# Design review: a nanobody against a Rhodothermales gamma-glutamylcyclotransferase family protein

The starting design is a nanobody that lies side-on against strands and a neighboring loop of its target, a gamma-glutamylcyclotransferase family protein from Rhodothermales. All structures and binding outcomes here are computer predictions, not measurements.

Target sequence: MTNAPSHLMTYGSLMQATGMQQKLGVAPQLAFEAPCHVHGRLYDLGDFPGAVPVQEGAGDDEDATVQGELYRLRSTNVLTRIDQYEGYDPNRESASLFVRRPVIAKPMDIRAWIYWYNGSVDGVPVVESGQWPAGHQGAA

Starting nanobody: EVQLVESGGGQVETGGSLRLSCQASGSLSSLIEVAWFRQRPGKEREFVATIYIASGGLTYGSSVKGRFTISRDNAKSTVYLQMNSLKPEDTAVYYCYAFGKRGDSWGQGTQVTVSS

Backbone model:
């Protein structure tokens, strides 16, 4: 935790355009810095997306990216609220819906928190563009 | 990989305007996004503006919103940054960035200096 990221990468329901940051009361604690992307594969879970990490050099997933938004955290205390929303329990990670992990956000090479989906993606459609909502590019 | 060449930097007085250009080596249609970043003296590189190529969607950094405009000319494979109402705080090296299916690229940067 001494090297904990000071940033958060969002790629789904917590992006600016959804209004969820305001509904959760976290918007004042999230300072938008840039669009970003991370190495990962994005899945369409229906009402929300889920990203999973990909292994480097493991077959055809090497080029998969997830598009999103990079925020600086004005206080790390906001992560408690976001963890609750994402279903992340650090004391029970295997039971969590999403798990929070460090990642390098491109192109700025900034360490950020990301919430990786922790469930099965067997039979779940891939979002090939890496951008949620599926088929969306550039709309707020 | 796409190659990017910036131009249009220079010296201007506070309140002035400049237009930066970023010419890509291939068609813009092969890219997902083109963006401008800048590095102010003694600071980390920061986001300025992005255009998403397919949709034409735009995003701006909070410090430049309302003063800077990103646009493109597909025929010239060029993305522009129109900078109006310039302030001394806008003094920086401005970098073009592009991301597409074949990865990402950075330009070499162009210096913008705003004198008071």
């Amino acid at each position: 935790m001494t090297n904990a990221p000071s940033h958060l990468m969002t790629y789904g329901s917590l992006m600016q355009a959804t209004g969820m940051q305001q509904k959760l009361g976290v918007a004042p604690q999230l300072a938008f810095e840039a669009p970003c992307h991370v190495h990962g594969r994005l899945y369409d879970l229906g009402d929300f997306p889920g990203a999973v990490p990909v292994q480097e050099g493991a077959g055809d997933d090497e080029d998969a990216t997830v598009q999103g938004e990079l925020y600086r955290l004005r206080s790390t205390n906001v992560l408690t609220r976001i963890d609750q929303y994402e279903g992340y329990d650090p004391n029970r990670e295997s039971a969590s819906l999403f798990v929070r992990r460090p990642v390098i956000a491109k192109p700025m090479d900034i360490r950020a928190w990301i919430y990786w989906y922790n469930g099965s993606v067997d039979g779940v459609p891939v979002v090939e563009s890496g951008q949620w909502p599926a088929g969306h590019q550039g709309a707020a | 990989e796409v190659q990017l060449v910036e131009s249009g930097g220079g010296q201007v007085e506070t309140g002035g305007s400049l237009r930066l250009s970023c010419q890509a080596s291939g068609s813009l249609s092969s890219l997902i996004e083109v963006a401008w970043f800048r590095q102010r003296p003694g600071k980390e590189r920061e986001f300025v503006a992005t255009i998403y190529i397919a949709s034409g969607g735009l995003t701006y950094g909070s410090s430049v919103k309302g003063r800077f405009t990103i646009s493109r000319d597909n025929a010239k494979s060029t993305v522009y940054l129109q900078m109006n109402s310039l302030k001394p705080e806008d003094t920086a090296v401005y970098y073009c960035y592009a991301f597409g299916k074949r990865g990402d690229s950075w330009g070499q940067g162009t210096q913008v200096t705003v004198s008071s």

Residues are numbered sequentially along each chain, not by an antibody scheme. The binder's framework supplies much of the contact. Its Phe47 covers target residues Phe32 through Pro35, while its Phe37, Arg45 and Trp106 gather around target Pro107 and Met108. In CDR2, Thr50 rests on target Pro35 and Thr59 on target Phe32. In CDR3, Tyr97 meets target Pro107, and Phe99 reaches target His37 and Thr65.

Each round mutates the template, meaning the best design so far.

## CDR3 and CDR1 at target His37 and Thr65

Round 1 makes Phe99Gln, replacing the CDR3 ring that lies against target His37 and Thr65. The predicted effect on binding is strongly favorable, and the variant becomes the template. Gln99 stays against His37 but leaves Thr65, and binder Asp104 gains a hydrogen bond to His37. A flexible amide may suit this polar patch better than a bulky ring.

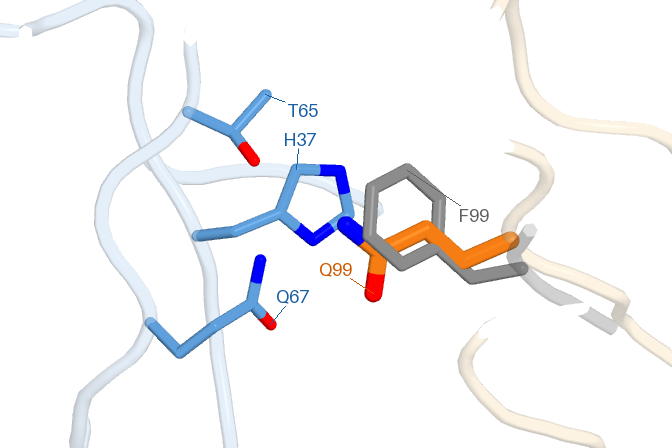
Phe99Gln beside target His37, Thr65 and Gln67, with the old side chain gray, the new one orange and target residues blue. Here and below, any dashes link polar atoms that lie close in one sampled model; the text goes by what most predictions agree on, which may be fewer bonds.

Round 2 makes Ile32Lys in CDR1, where the isoleucine only grazes target Gln67. With this mutation, affinity is expected to increase, and it is carried forward. Lys32 hydrogen-bonds to target Thr65, probably because it has both the reach and the donor group that isoleucine lacks.

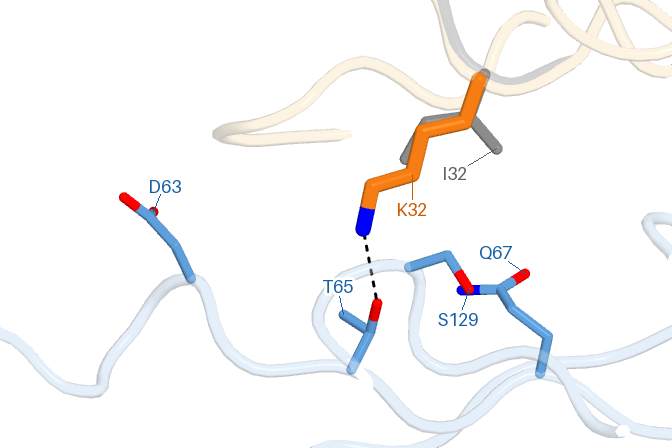
Ile32Lys with target Asp63, Thr65, Gln67 and Ser129.

## CDR2 along the target's C-terminal region

Round 3 makes Gly57Asp, at a glycine in faint contact with target Gln137. Evaluated for predicted binding, the mutation is called favorable and joins the template. Asp57 leans on target His136. Binder Thr50 rests on target Pro35 as it does at the start, while binder Ser55 loses its contact with Gln137. Replacing glycine may steady the loop; nothing here shows that the charge matters.

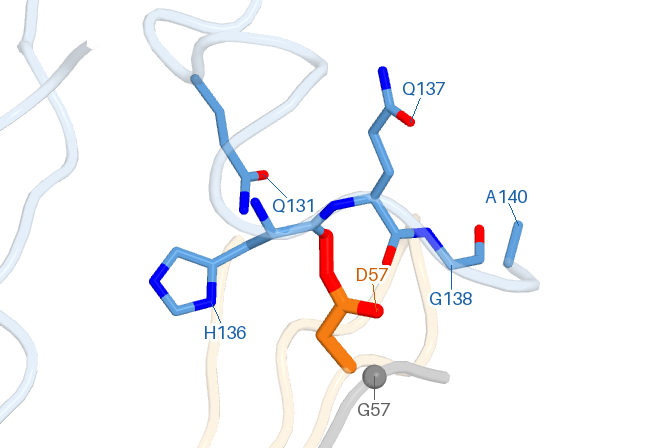
Gly57Asp near target Gln131, His136 and Gln137.

Round 4 pairs Glu33Ser in CDR1 with Ser55Asn in CDR2. Binder Glu33 brushes target Pro35, and Ser55 skims target Gln131, His136 and Gly138. The variant shows a computed gain in affinity, and both mutations are kept. Ser33 has no lasting target contact, and Asn55 only brushes Gln131. These contacts do not explain the gain, and neither mutation can be credited alone.

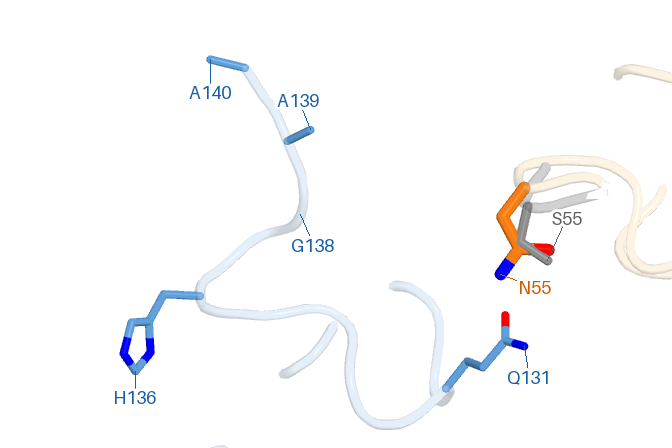
Ser55Asn near target Gln131, His136 and Gly138.

## CDR3 at target His37, CDR2 at target Gln131

Round 5 combines Asn55Tyr and Asp104Gln. In the template, Asn55 lightly touches target Gln131, and Asp104 hydrogen-bonds to target His37. The modelled effect on binding is strongly detrimental, so the template stands. Tyr55 hydrogen-bonds to Gln131 and lies against both it and target His136, but Gln104 loses the bond to His37. That loss may outweigh the added contacts, though this pair alone cannot establish it.

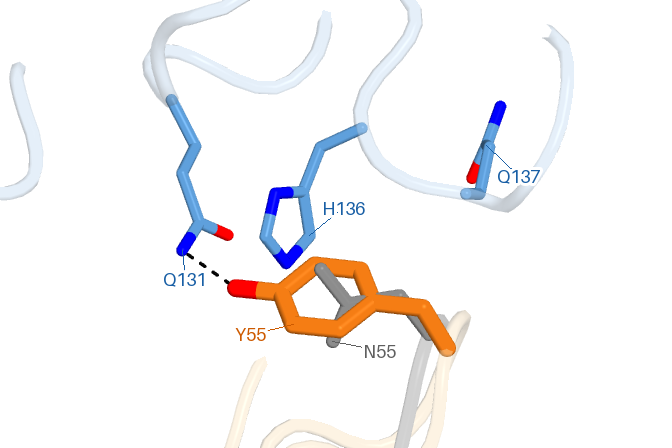
Asn55Tyr with target Gln131, His136 and Gln137.

Round 6 makes Asp104Gln alone, again replacing the aspartate bonded to target His37. Affinity is predicted to fall sharply, and the mutation is dropped. Gln104 hardly reaches His37, and new contacts from binder Arg102 to target Asp61 and Glu62 do not compensate. This mutation is thus enough to account for the previous loss. The short, charged carboxylate is probably a better partner for the histidine than a longer, neutral amide.

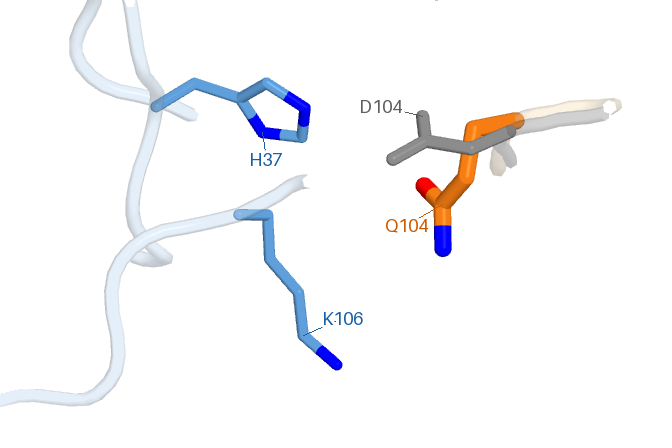
Asp104Gln with target His37 and Lys106.

Round 7 tries Asp57Met with Tyr97Asn. Binder Asp57 by now only grazes target Gln131, while Tyr97 sits against target His37 and Pro107 and hydrogen-bonds to the histidine. On predicted binding the call is neutral, and the template is unchanged. Met57 remains peripheral, and Asn97 keeps only Pro107. Binder Lys101 picks up target Asp63, and binder Asp104 picks up Pro107. The tyrosine's hydrogen bond appears either dispensable or offset by these contacts.

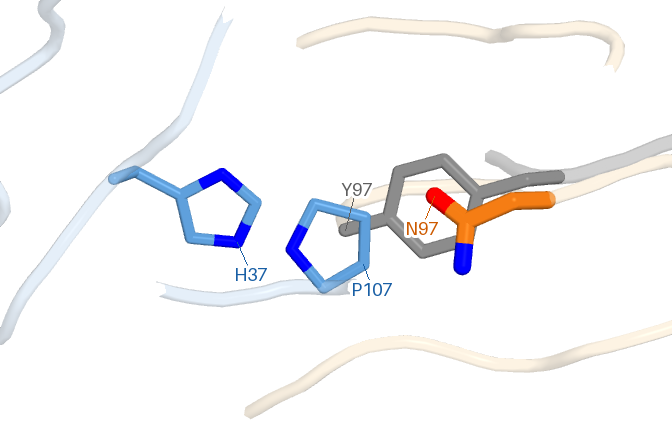
Tyr97Asn with target His37 and Pro107.

Round 8 makes Thr50Tyr and Asp57Leu in CDR2, where Thr50 rests on target Pro35 and Asp57 brushes target Gln131. The variant shows essentially no change in computed affinity and is set aside. Both new residues keep those same contacts. Binder Lys32 and Tyr52 gain hydrogen bonds to the target backbone at Asp63 and Ser129, respectively, without evident benefit. With leucine and methionine both tolerated, position 57 seems not to need a charge.

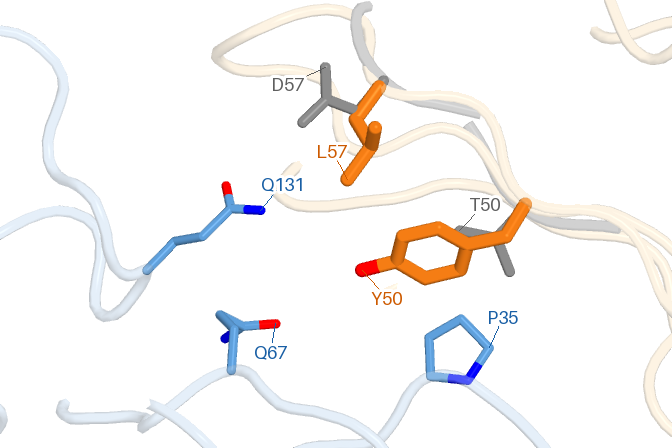
Thr50Tyr and Asp57Leu with target Pro35, Gln67 and Gln131.

Round 9 makes Tyr97His, shrinking the ring that hydrogen-bonds to target His37 and lies against it and Pro107. The predicted effect on binding is neutral, so tyrosine stays. Binder His97 retains only the Pro107 contact, which suggests that this position need not engage the target's histidine.

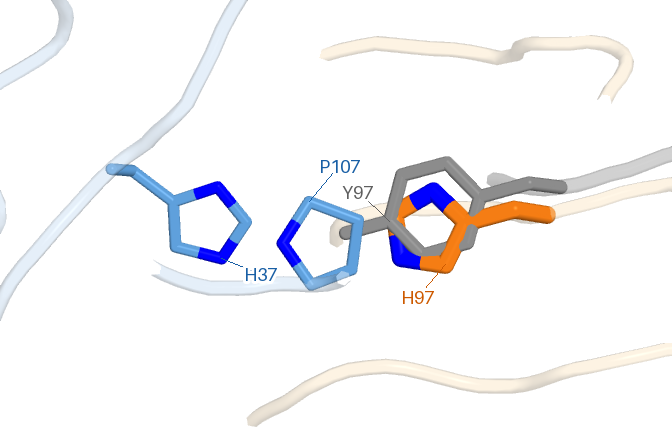
Tyr97His beside target His37 and Pro107.

Round 10 makes Gln99Asp. The template's glutamine leans on target His37 and now also hydrogen-bonds to target Gln67. With this change, affinity is expected to decrease greatly, and Gln99 is retained. Asp99 still lies against His37 and hydrogen-bonds to both target residues, so the contacts do not explain the loss. One possibility is the cost of burying a second negative charge near binder Asp104.

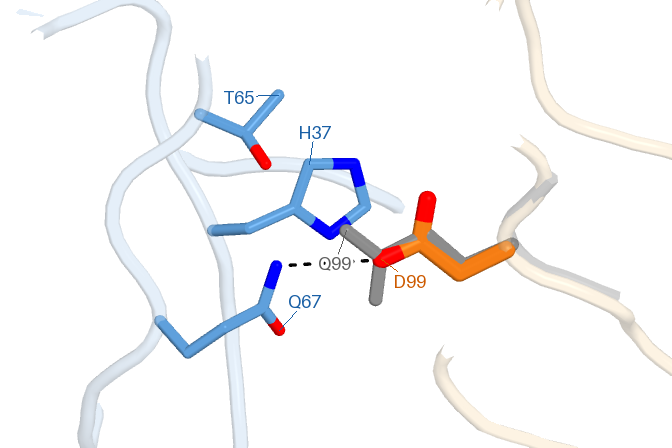
Gln99Asp with target His37, Thr65 and Gln67.

## The margins at target Gln131 and Asp63

Round 11 makes Tyr52Asn, removing a CDR2 ring that rests on target Gln131. Its modelled effect on binding is judged neutral, and it is not adopted. Asn52 only skims Gln131, while binder Arg102 gains a salt bridge to target Asp63. Either the ring contributes little or the bridge may make up for it.

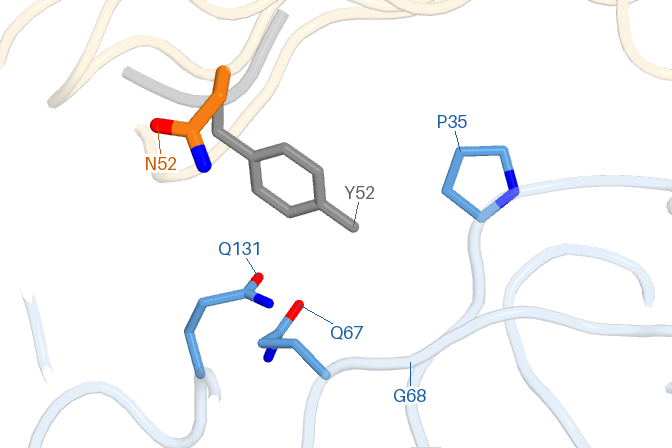
Tyr52Asn with target Pro35, Gln67, Gly68 and Gln131.

Round 12 makes Tyr52Phe, taking just the hydroxyl from the same residue on target Gln131. The variant's predicted affinity is about the same, and the template holds. Phe52 makes glancing contact with target Pro35, Gln67 and Gln131. Together, the two replacements suggest that close packing here is not essential.

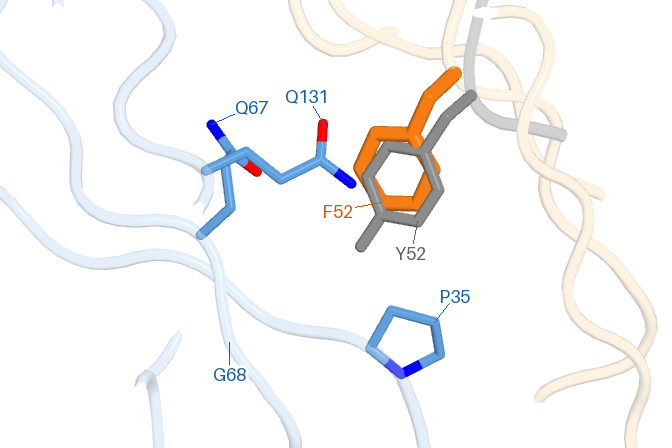
Tyr52Phe beside target Pro35, Gln67, Gly68 and Gln131.

Round 13 makes Lys101Arg in CDR3, where the lysine scarcely reaches target Asp63. The computed effect on binding is neutral, and lysine remains. Arg101 is just as loosely engaged with Asp63, so exchanging one positive side chain for another probably alters little.

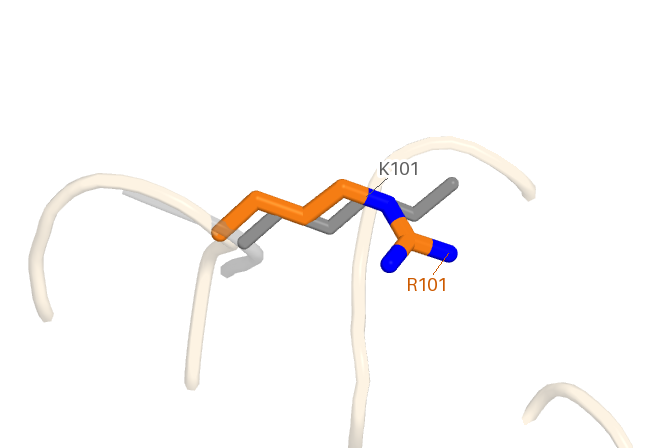
Lys101Arg, with no target residue near enough to be drawn.

## The strand face and the target's Pro107 loop

Round 14 combines Thr59Phe and Gln99Thr. Binder Thr59 lies on target Phe32 and Pro35, while Gln99 rests on target His37 and hydrogen-bonds to target Gln67. Affinity is predicted to drop steeply, and neither mutation is kept. Phe59 leaves its patch and merely grazes target Glu69. Thr99 hardly reaches either partner, and binder Asp104 loses its bond to His37. Threonine may be too short to support this polar cluster, although the phenylalanine could share the blame.

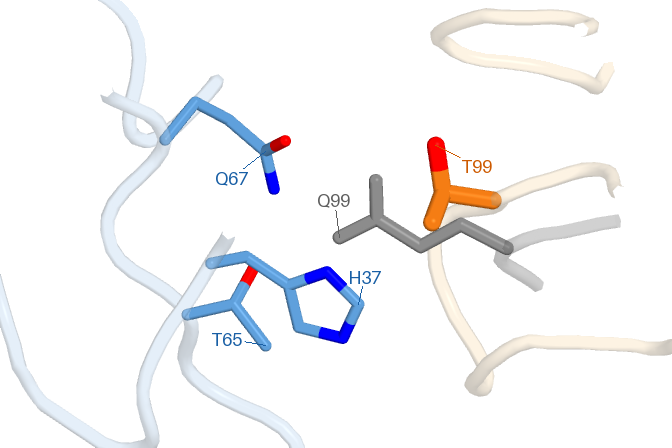
Gln99Thr beside target His37, Thr65 and Gln67.

Round 15 combines Thr59Ser and Tyr97Val. Binder Thr59 rests on target Phe32 and Pro35, while Tyr97 contacts target Pro107 and His37, hydrogen-bonding to the latter. On predicted binding the call is favorable, and both mutations enter the template. Ser59 touches its partners only lightly, and Val97 keeps just Pro107. Binder Phe37, Asp104 and Trp106 gain contact with target Ala34, Pro107 and Met108, respectively. Smaller side chains may let the surrounding surface settle closer, but the two contributions cannot be separated.

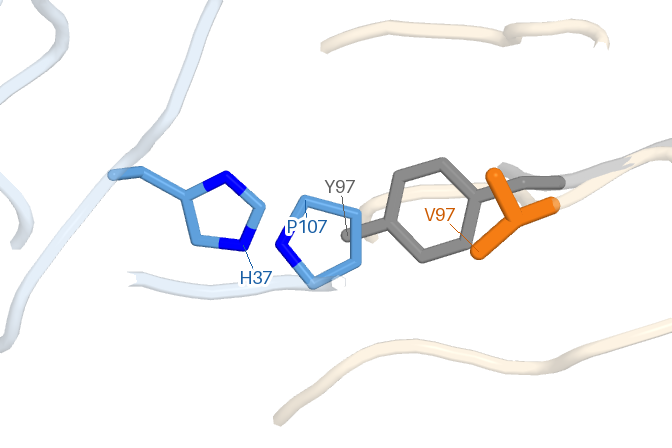
Tyr97Val with target His37 and Pro107.

## The whole interface

The best design is the round 15 variant, carrying Ile32Lys, Glu33Ser, Ser55Asn, Gly57Asp, Thr59Ser, Tyr97Val and Phe99Gln. It is predicted to bind far better than the start, and its interface is modelled with confidence.

Final nanobody: EVQLVESGGGQVETGGSLRLSCQASGSLSSLKSVAWFRQRPGKEREFVATIYIANGDLSYGSSVKGRFTISRDNAKSTVYLQMNSLKPEDTAVYYCVAQGKRGDSWGQGTQVTVSS

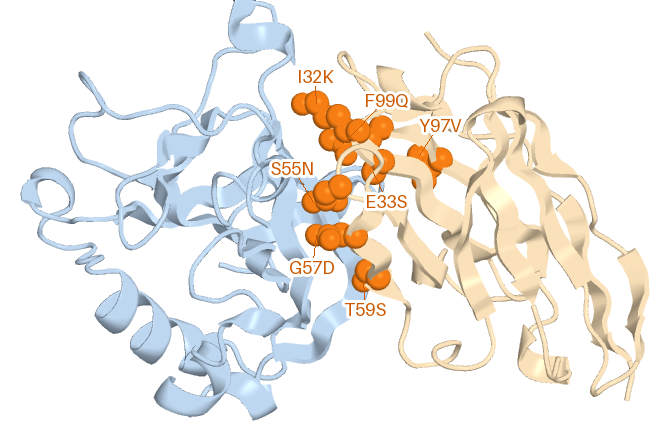
The final complex, with the target pale blue, the binder pale orange and side chains that differ from the start as orange spheres.

The predictions favor a binder that combines framework packing with a well-fitted polar cluster. Binder Phe37, Arg45, Phe47 and Trp106 cover target Phe32, Ala34, Pro35, Pro107 and Met108, though no mutation tests that framework. The clearest preferences lie around target His37: a neutral glutamine at binder position 99, long enough to hydrogen-bond to target Gln67, and an aspartate at 104 to bond with the histidine. A long donor such as lysine at binder position 32 is favored for target Thr65.

Small side chains at binder positions 59 and 97 are favored as a pair, with valine against target Pro107. Binder Asn55 hydrogen-bonds to target Gln131 and Arg102 forms salt bridges with target Glu62 and Asp63, but their individual worth is unknown. Binder positions 50, 52, 57 and 101 tolerate the replacements tried, although aspartate is preferred to glycine at 57. The predictions argue against glutamine at 104, against phenylalanine, aspartate and probably threonine at 99, and against judging a mutation by its added hydrogen bonds alone.